Target, an Rrf2 family transcriptional regulator from Bacteroidota: MLSNTCKYAIRAVIYLAVNDEEGKKIGIKQISKDLDIPTPFLGKILQSLAKQKLLKSTKGPHGGFSIGRVASEITLYDIVSIIDGSDVFTNCLIGMHSCKSNGKEGYACPVHDQYSSIRKQMFEFFSTETIEKILSNMEEKSDYIKL
Starting design, a 94-residue minibinder: GKGEDDEEDEELEDKYIDEFFWEFYFDIDDLLDDIDEDENAEEYAEKAIERGLEIFRKYFKYFDKENRQEMIMALELLREEIEERMERRERRRQ

Predicted structure:
């Protein structure tokens, strides 16, 4: 379903949103330590998100990363699209090329119709679940949610 | 944790990690983009590997064993990224 890289990216964005302070950036090593994500994976993720301006970044001795968009405007879809591309929500469940063409080549895969409703619900969830909603839920349950 | 001496030592190590990260991931990105778009993709792939090795050599003496292992992993991930881009390019040609 989601790649491990996407899972790391979502956790990193939530982490940066939770710890967002005006004028402050968090370095990659600190994020790595707090999330227990190896720095090399985290480095690529943060670079990708910063390239698309979902995060802000600053080089230098007090540089690092911060959230680059308003939390209510960042959806899980935005993060997944940057990291794995949007095809994750349109791809065939079992990898057949005919489903990538939406059956235009004459044949949808054997499970296309049965899976289509589930895929639409997943897309709707990812497209409407914002970082702000996630943060609000975490505040209500903060004692037993760890990123 | 308000151990001022411990925090200062960690900040110095974190500074070198952050500097490596910036040079390794942001400076190489242009070469990786050129793999996708340029006729000389193999040349840019070689340049990206060479640049990654240069950055690795520049920083490894400042790191302990654990951080050096992370630098090695970064090189492995760079190689994988390059291979994925070259494979996508071949599929587009077919």
């Amino acid at each position: 379903m989601l790649s491990n890289t996407c899972k790391y990216a979502i956790r990193a964005v939530i982490y940066l949103a939770v710890n967002d302070e005006e004028g402050k950036k968090i370095g990659i090593k600190q994020i790595s330590k707090d999330l227990d994500i190896p720095t090399p994976f985290l480095g690529k993720i943060l670079q990708s998100l910063a390239k698309q301006k979902l995060l802000k970044s600053t080089k230098g001795p007090h540089g690092g990363f911060s959230i680059g968009r308003v939390a209510s405007e960042i959806t899980l879809y935005d993060i997944v699209s940057i990291i794995d591309g949007s095809d994750v929500f349109t791809n065939c469940l079992i990898g057949m090329h005919s489903c990538k063409s939406n059956g235009k080549e004459g044949y949808a895969c054997p499970v296309h119709d049965q899976y289509s409703s589930i895929r639409k619900q997943m897309f709707e969830f990812f497209s409407t679940e914002t970082i702000e909603k996630i943060l609000s839920n975490m505040e209500e349950k903060s004692d037993y949610i760890k990123l | 944790g308000k151990g001022e001496d411990d925090e200062e030592d960690e900040e110095l190590e974190d500074k070198y990690i952050d500097e490596f990260f910036w040079e390794f991931y942001f400076d190489i990105d242009d070469l990786l983009d050129d793999i996708d778009e340029d006729e000389n993709a193999e040349e840019y792939a070689e340049k990206a590997i060479e640049r990654g090795l240069e950055i690795f050599r520049k920083y490894f003496k400042y790191f302990d064993k654990e951080n050096r292992q992370e630098m090695i992993m970064a090189l492995e991930l760079l190689r994988e990224e390059i291979e994925e881009r070259m494979e996508r390019r071949e599929r587009r040609r077919q």
Everything reported here about structure or binding is a computed prediction, and nothing has been measured.

Could W22D/M73I boost the avidity of the binder for the target? These edits are made to the starting design, the first parent sequence. In it, binder W22, on helix 1, lies against target residues S57, T58 and K59, while M73, on helix 3, covers target P40 and F41. No, the pair is predicted to reduce binding. D22 keeps only K59, I73 keeps only P40, and neighboring Y25 loses its packing on P40. A small charged side chain probably cannot replace a broad aromatic ring, though the two edits cannot be judged separately. The parent sequence stays.

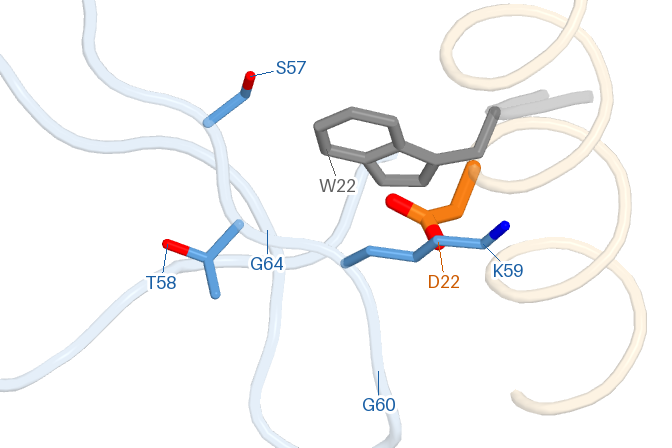
W22D in close-up, with the old side chain gray, the new one orange and target residues S57, T58, K59, G60 and G64 blue. Here and below, any dashes link polar atoms that lie close in one sampled model; the discussion ignores those that don't recur across predictions.

Should F26T/M73Y go into the affinity-maturation round? F26, on helix 1 of the binder, sits among target Q47, A50 and F65; M73 covers P40 and F41. No; the pair is predicted to undermine binding badly. The model gives no trustworthy placement for either new side chain, so there are no new contacts to read. Threonine is smaller and more polar than phenylalanine, which may suit A50 and F65 poorly. The parent sequence is unchanged.

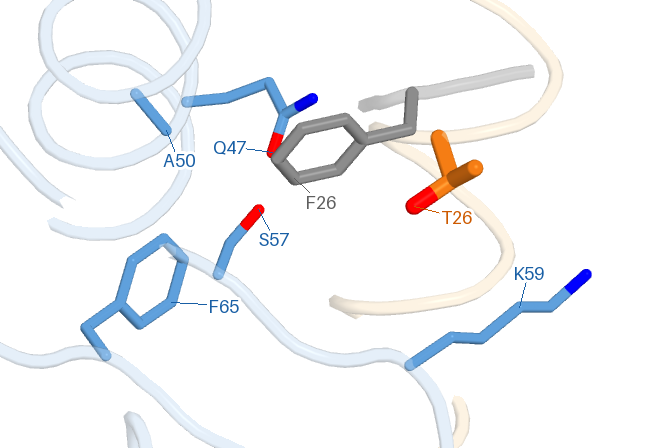
F26T in close-up, with target residues Q47, A50, S57, K59 and F65.

Would I17V/W22Y make the binder better? Both residues are on helix 1: I17 rests on target K29, and W22 on S57, T58 and K59. Probably, yes, and by a large predicted margin. V17 still rests on K29. Y22 holds all three of its old neighbors, reaches F65 and adds a hydrogen bond to S57, while F21 gives up its contact with I28. Tyrosine keeps an aromatic ring and brings a hydroxyl, which may suit this mixed surface, but the gain belongs to the pair. Both edits are carried forward in a new parent sequence.

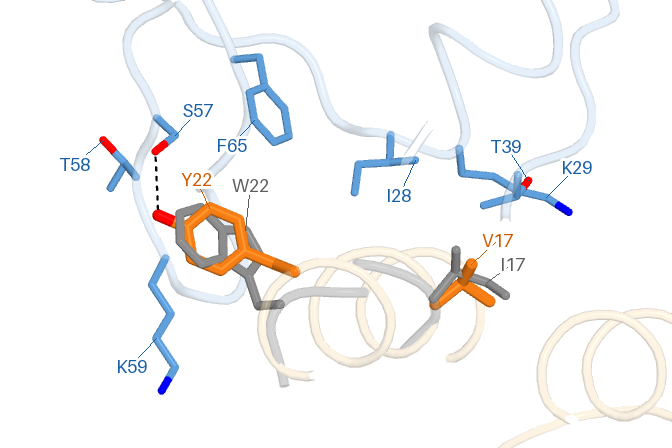
I17V and W22Y in close-up, with target residues I28, K29, T39, S57, T58, K59 and F65.

Predict the direction in which D18N/F21Y shifts affinity for the target. In the new parent sequence, D18 of helix 1 packs on target G27 and hydrogen-bonds to the backbone of I28 and K29; F21, also on helix 1, packs on T39 and P40. Neither direction; predicted affinity is about unchanged. N18 keeps those hydrogen bonds, and both new side chains also touch I28. K15 picks up H62, while Y22 loses F65. Asparagine can hydrogen-bond without a charge, which may be why the swap is tolerated. Neither edit is kept.

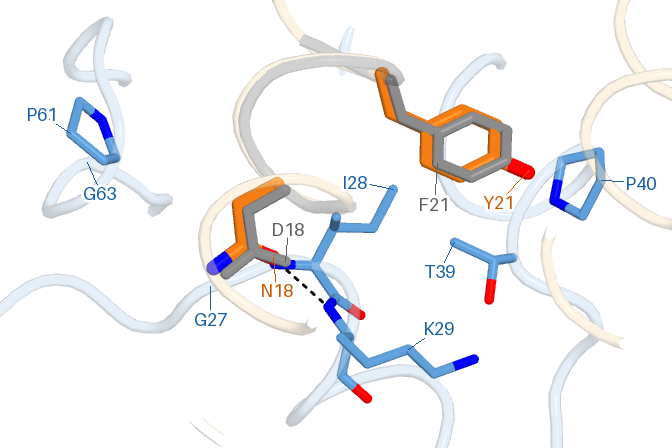
D18N and F21Y in close-up, with target residues G27, I28, K29, T39, P40, P61 and G63.

I'd welcome your opinion on whether D14N/K15P pushes the affinity of the binder up or down. On helix 1, D14 packs on target K29 and forms a salt bridge with K33, while its neighbor K15 only grazes P61. Down, and steeply, by prediction. Neither N14 nor P15 holds a lasting contact with the target. Asparagine has no charge to offer K33, and proline tends to disturb a helix, so either edit could be responsible. The parent sequence stands.

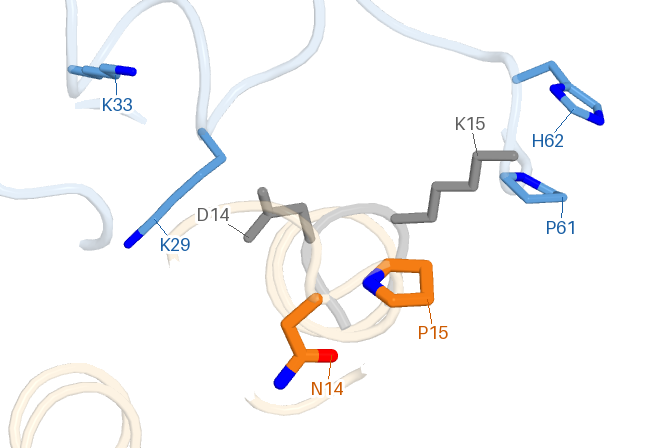
D14N and K15P in close-up, with target residues K29, K33, P61 and H62.

Kindly let me know what you would expect D29S/M73N to do to the strength of binding, if anything. D29, on helix 1, packs on target Q47 and K51, hydrogen-bonds to Q47 and forms a salt bridge with K51; M73, on helix 3, covers P40 and F41. The expected effect is to weaken it a great deal. S29 hydrogen-bonds to both Q47 and K51 but loses the packing and the salt bridge, and N73 reaches only P40. Serine has no charge to pair with a lysine, which probably hurts, though N73 may share the blame. Nothing is carried forward.

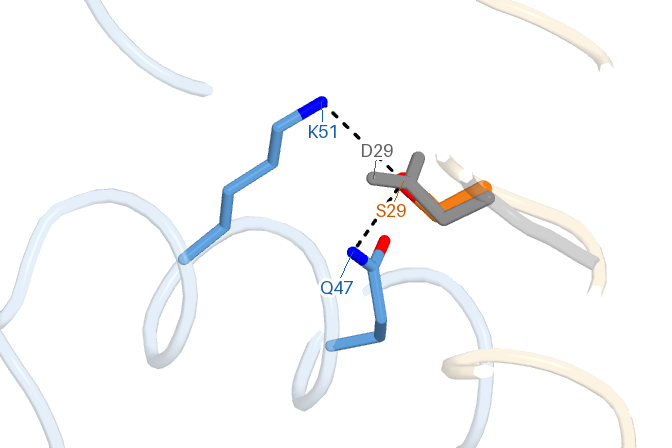
D29S in close-up, with target residues Q47 and K51.

Could Y25L/F26L boost the avidity of the binder for the target? On helix 1, Y25 hydrogen-bonds to the backbone of target P40 and packs on P40, G43, K44 and Q47; F26 packs on Q47, A50, S57 and F65. No, weaker binding is predicted for the pair. L25 keeps only G43 and Q47, and L26 touches only K59. D29 also loses Q47, while F21 gains I28 and Y22 gains G64. Leucine is greasy but has no aromatic ring, and that may be what is missed. The parent sequence remains.

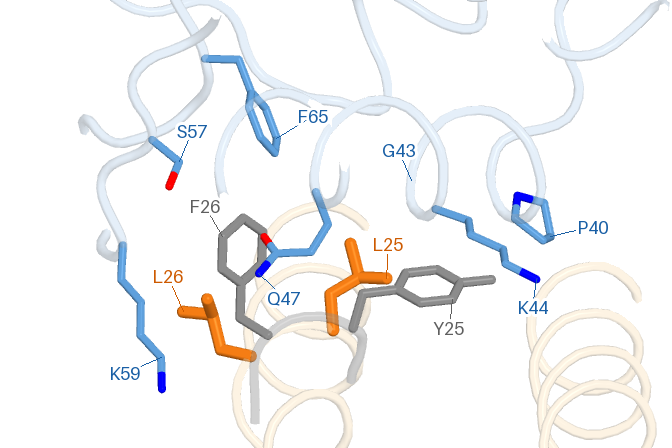
Y25L and F26L in close-up, with target residues P40, G43, K44, Q47, S57, K59 and F65.

Should G3S/F21Y go into the affinity-maturation round? G3 lies in a loop and has no steady contact with the target; F21, on helix 1, packs on T39 and P40. Yes; the pair is predicted to boost binding. Yet S3 also touches nothing, and Y21 packs on the same two residues as before, so the contacts do not explain the gain. F21Y made no clear difference when it came with D18N, which is another reason for caution. Both edits join the parent sequence.

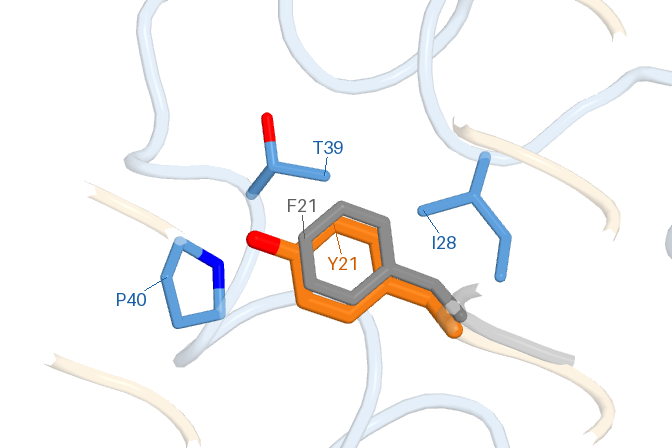
F21Y in close-up, with target residues I28, T39 and P40.

Would Y25F/D30E make the binder better? Y25 now hydrogen-bonds to the backbone of target P40 and packs on G43, K44 and Q47. D30, also on helix 1, has no steady target contact. Probably not; the prediction looks unchanged. F25 loses the hydrogen bond but packs on P40 as well as the other three, and E30 still touches nothing. The aromatic ring may matter more here than the hydroxyl. The parent sequence is kept.

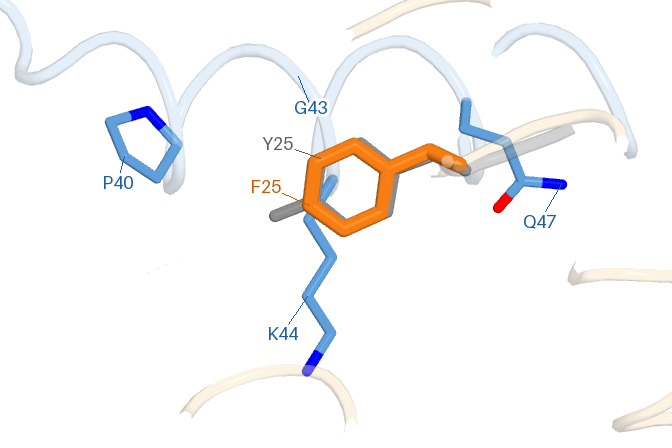
Y25F in close-up, with target residues P40, G43, K44 and Q47.

Predict the direction in which Y25F/F26Y shifts affinity for the target. Y25 has the contacts just described, and F26 packs on target Q47, A50, S57 and F65. Downward; predicted affinity drops sharply. F25 still packs on G43, K44 and Q47. Y26 keeps Q47 and hydrogen-bonds to S57 but loses A50 and F65. Nearby, Y22 lets go of S57, and D29 no longer packs on Q47. An extra polar hydroxyl at 26 may fit badly beside A50 and F65. Neither edit is adopted.

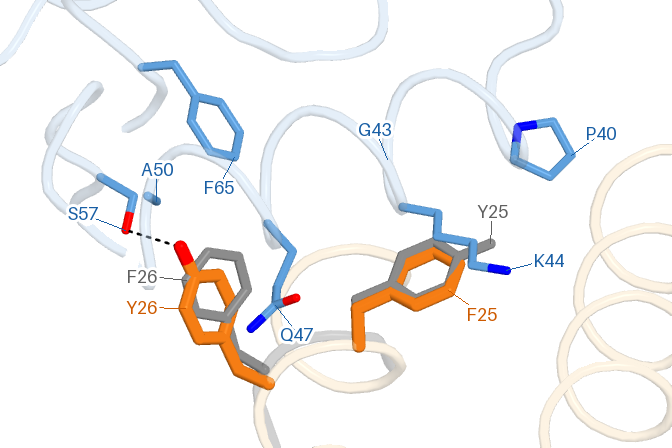
Y25F and F26Y in close-up, with target residues P40, G43, K44, Q47, A50, S57 and F65.

I'd welcome your opinion on whether K15E/F26Y pushes the affinity of the binder up or down. K15 only grazes target P61, whereas F26 packs on Q47, A50, S57 and F65. Down, and by a wide margin, the model predicts. Neither E15 nor Y26 keeps a steady contact. Y22 loses its hydrogen bond to S57 and D29 its packing on Q47, though Y21 gains I28. The hydroxyl at 26 is again a plausible cause, with K15E not ruled out. The parent sequence holds.

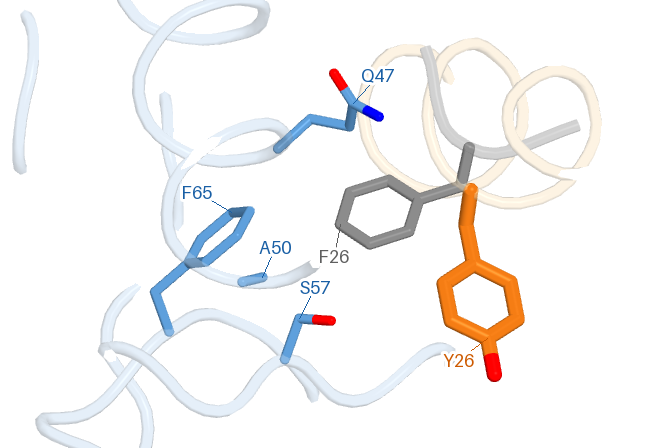
F26Y in close-up, with target residues Q47, A50, S57 and F65.

Kindly let me know what you would expect F26Y/D30E to do to the strength of binding, if anything. F26 has the same four target neighbors, Q47, A50, S57 and F65, and D30 has none. The expected effect is to weaken it severely. Y26 does little more than brush Q47, E30 touches nothing, Y22 loses its hydrogen bond to S57, and D29 loses Q47 altogether. D30E came with no clear change when paired with Y25F, so suspicion falls mainly on the added hydroxyl at 26. The parent sequence does not change.

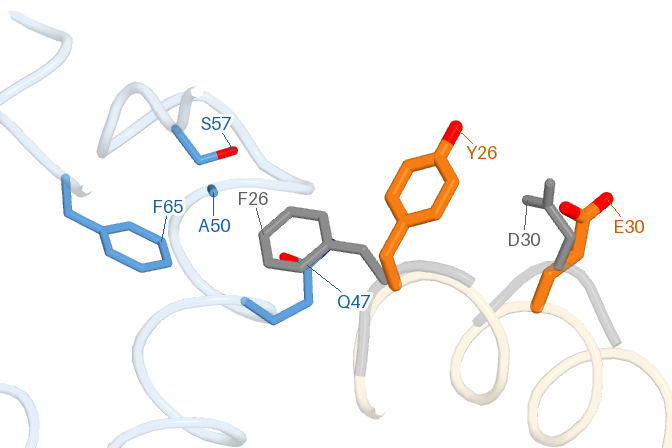
F26Y and D30E in close-up, with target residues Q47, A50, S57 and F65.

Could E10Y/M73F boost the avidity of the binder for the target? E10, near the start of helix 1, has no steady target contact; M73, on helix 3, packs on P40 and F41. No, the model predicts that the pair weakens binding. That is surprising from the contacts alone, since Y10 gains a hydrogen bond to target K33 and F73 still packs on P40 and F41. The contacts give no reason for the loss. Both edits are dropped.

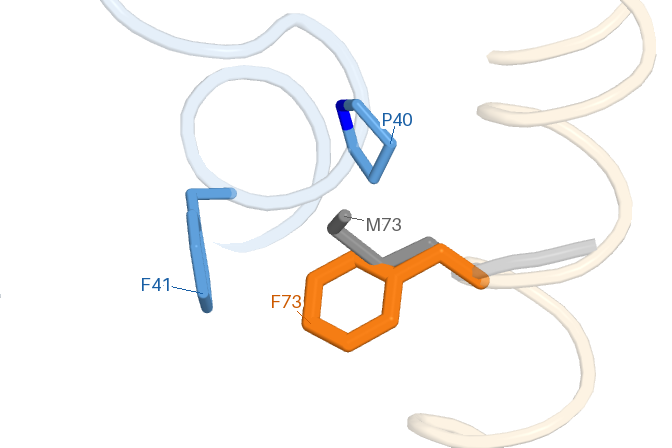
M73F in close-up, with target residues P40 and F41.

Should M73E/A74K go into the affinity-maturation round? These neighbors are on helix 3: M73 packs on target P40 and F41, and A74 lightly touches P40. No; the pair is predicted to undermine binding heavily. The model cannot place either new side chain with confidence, so any new contacts are unknown. Charged groups probably sit poorly against nonpolar P40 and F41. The parent sequence is retained.

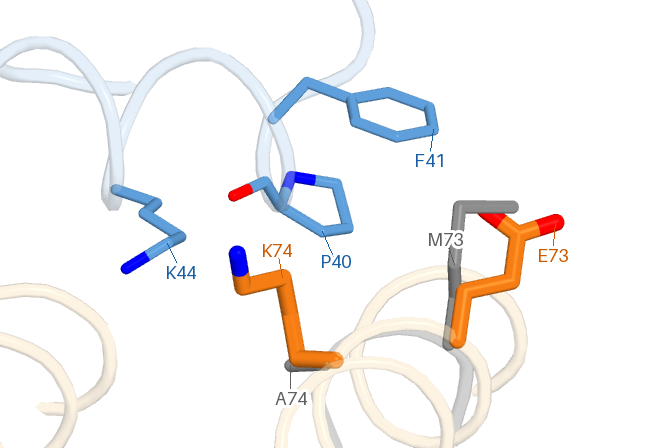
M73E and A74K laid onto the earlier design's pose, with target residues P40, F41 and K44.

Would D14G/D18A make the binder better? On helix 1, D14 packs on target K29 and forms a salt bridge with K33, while D18 packs on G27 and hydrogen-bonds to the backbone of I28 and K29. Probably not; the prediction looks far worse. G14 touches nothing steadily and A18 only skims G60. Y22 also loses S57, and D29 its packing on Q47. Neither glycine nor alanine has a side chain that can form a salt bridge or hydrogen bond, a likely reason for the drop. The edits are not kept.

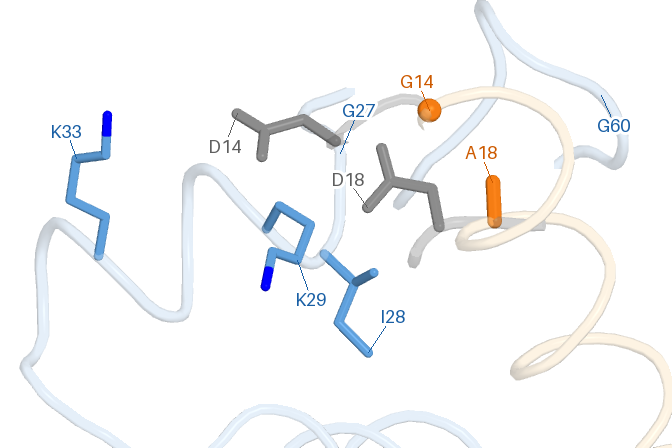
D14G and D18A in close-up, with target residues G27, I28, K29, K33 and G60.

Predict the direction in which D33W/L77V shifts affinity for the target. D33, on helix 1, forms a salt bridge with target K51; L77, on helix 3, packs on P40 and F41. Downward; predicted affinity falls a long way. W33 finds no steady contact and V77 just grazes K44, although D27 gains a salt bridge with K59. Tryptophan has no negative charge for K51 and valine is shorter than leucine, so both edits may contribute. The parent sequence stays in place.

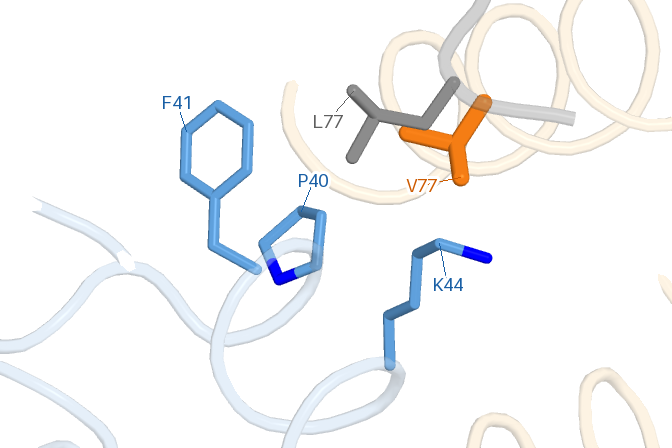
L77V in close-up, with target residues P40, F41 and K44.

I'd welcome your opinion on whether E10S/D29Y pushes the affinity of the binder up or down. E10 has no steady target contact, while D29 packs on Q47 and K51, hydrogen-bonds to Q47 and forms a salt bridge with K51. Down, and strongly, according to the model's prediction. S10 barely meets K33, and Y29 packs on Q47 alone. Losing the negative charge opposite K51 is the likelier reason, though E10S came along with it. Neither edit is taken up.

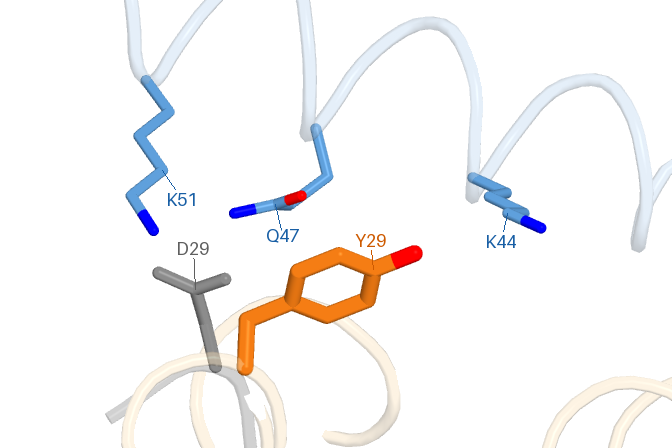
D29Y in close-up, with target residues K44, Q47 and K51.

Kindly let me know what you would expect N67V/L77K to do to the strength of binding, if anything. Both are on helix 3: N67 hydrogen-bonds to target K29, and L77 packs on P40 and F41. The expected effect is to weaken it greatly. V67 touches nothing steadily, K77 keeps only F41, and E70 loses its salt bridge with K29, while Y21 gains a hydrogen bond to T39. Valine's side chain cannot hydrogen-bond, and lysine puts a charge where a nonpolar group had been; the two effects cannot be separated. The parent sequence is left as it was.

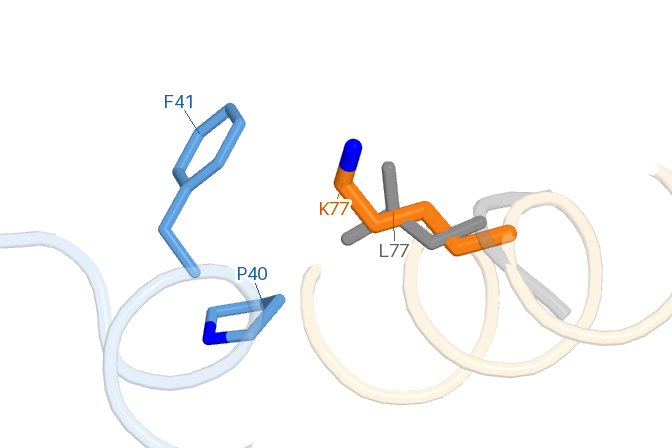
L77K in close-up, with target residues P40 and F41.

The best design overall is therefore the parent sequence formed by G3S/F21Y on top of I17V/W22Y, and it is predicted to bind far better than the starting design.
Best design: GKSEDDEEDEELEDKYVDEFYYEFYFDIDDLLDDIDEDENAEEYAEKAIERGLEIFRKYFKYFDKENRQEMIMALELLREEIEERMERRERRRQ

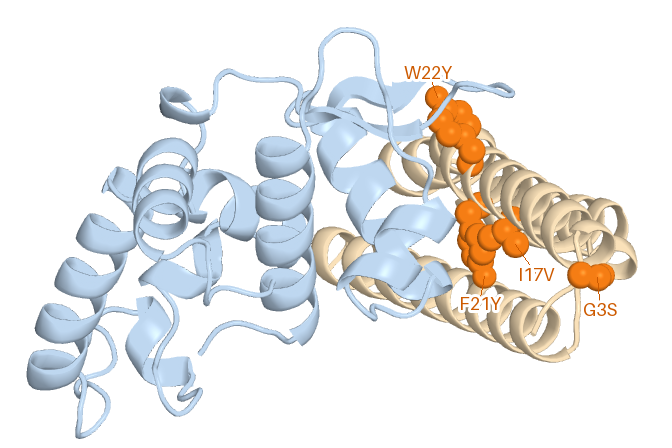
The whole final complex, with the target pale blue, the binder pale orange and the side chains that differ from the starting design shown as orange spheres.

What does this target want from a binder? The predictions favor a helix 1 that combines acids with aromatic rings. Aspartates at 14, 29 and 33 face target lysines K33 and K51, and every edit that removed one of them came with a large predicted loss. Position 18 needs a side chain that can hydrogen-bond to the backbone of I28 and K29: asparagine seems tolerated, while alanine fell alongside D14G. Position 26 favors phenylalanine, since threonine, leucine and tyrosine all came with predicted losses. Position 25 seems to need an aromatic ring, with or without the hydroxyl. Tyrosine at 22 suits S57 and its surroundings, though its predicted gain is shared with I17V, and the benefit of tyrosine at 21 remains unexplained.

On helix 3, the predictions favor methionine at 73 and leucine at 77 against P40 and F41, and asparagine at 67 near K29. Every replacement tried at these three positions lost ground, but always with a partner edit, so the blame is shared. E70 and E81 pair with K29 and K44 in the model and were never varied, so keeping them is the cautious choice. Above all, the predictions favor avoiding three things: removing the acids that face lysines, adding a hydroxyl at 26, and placing charge against P40 and F41.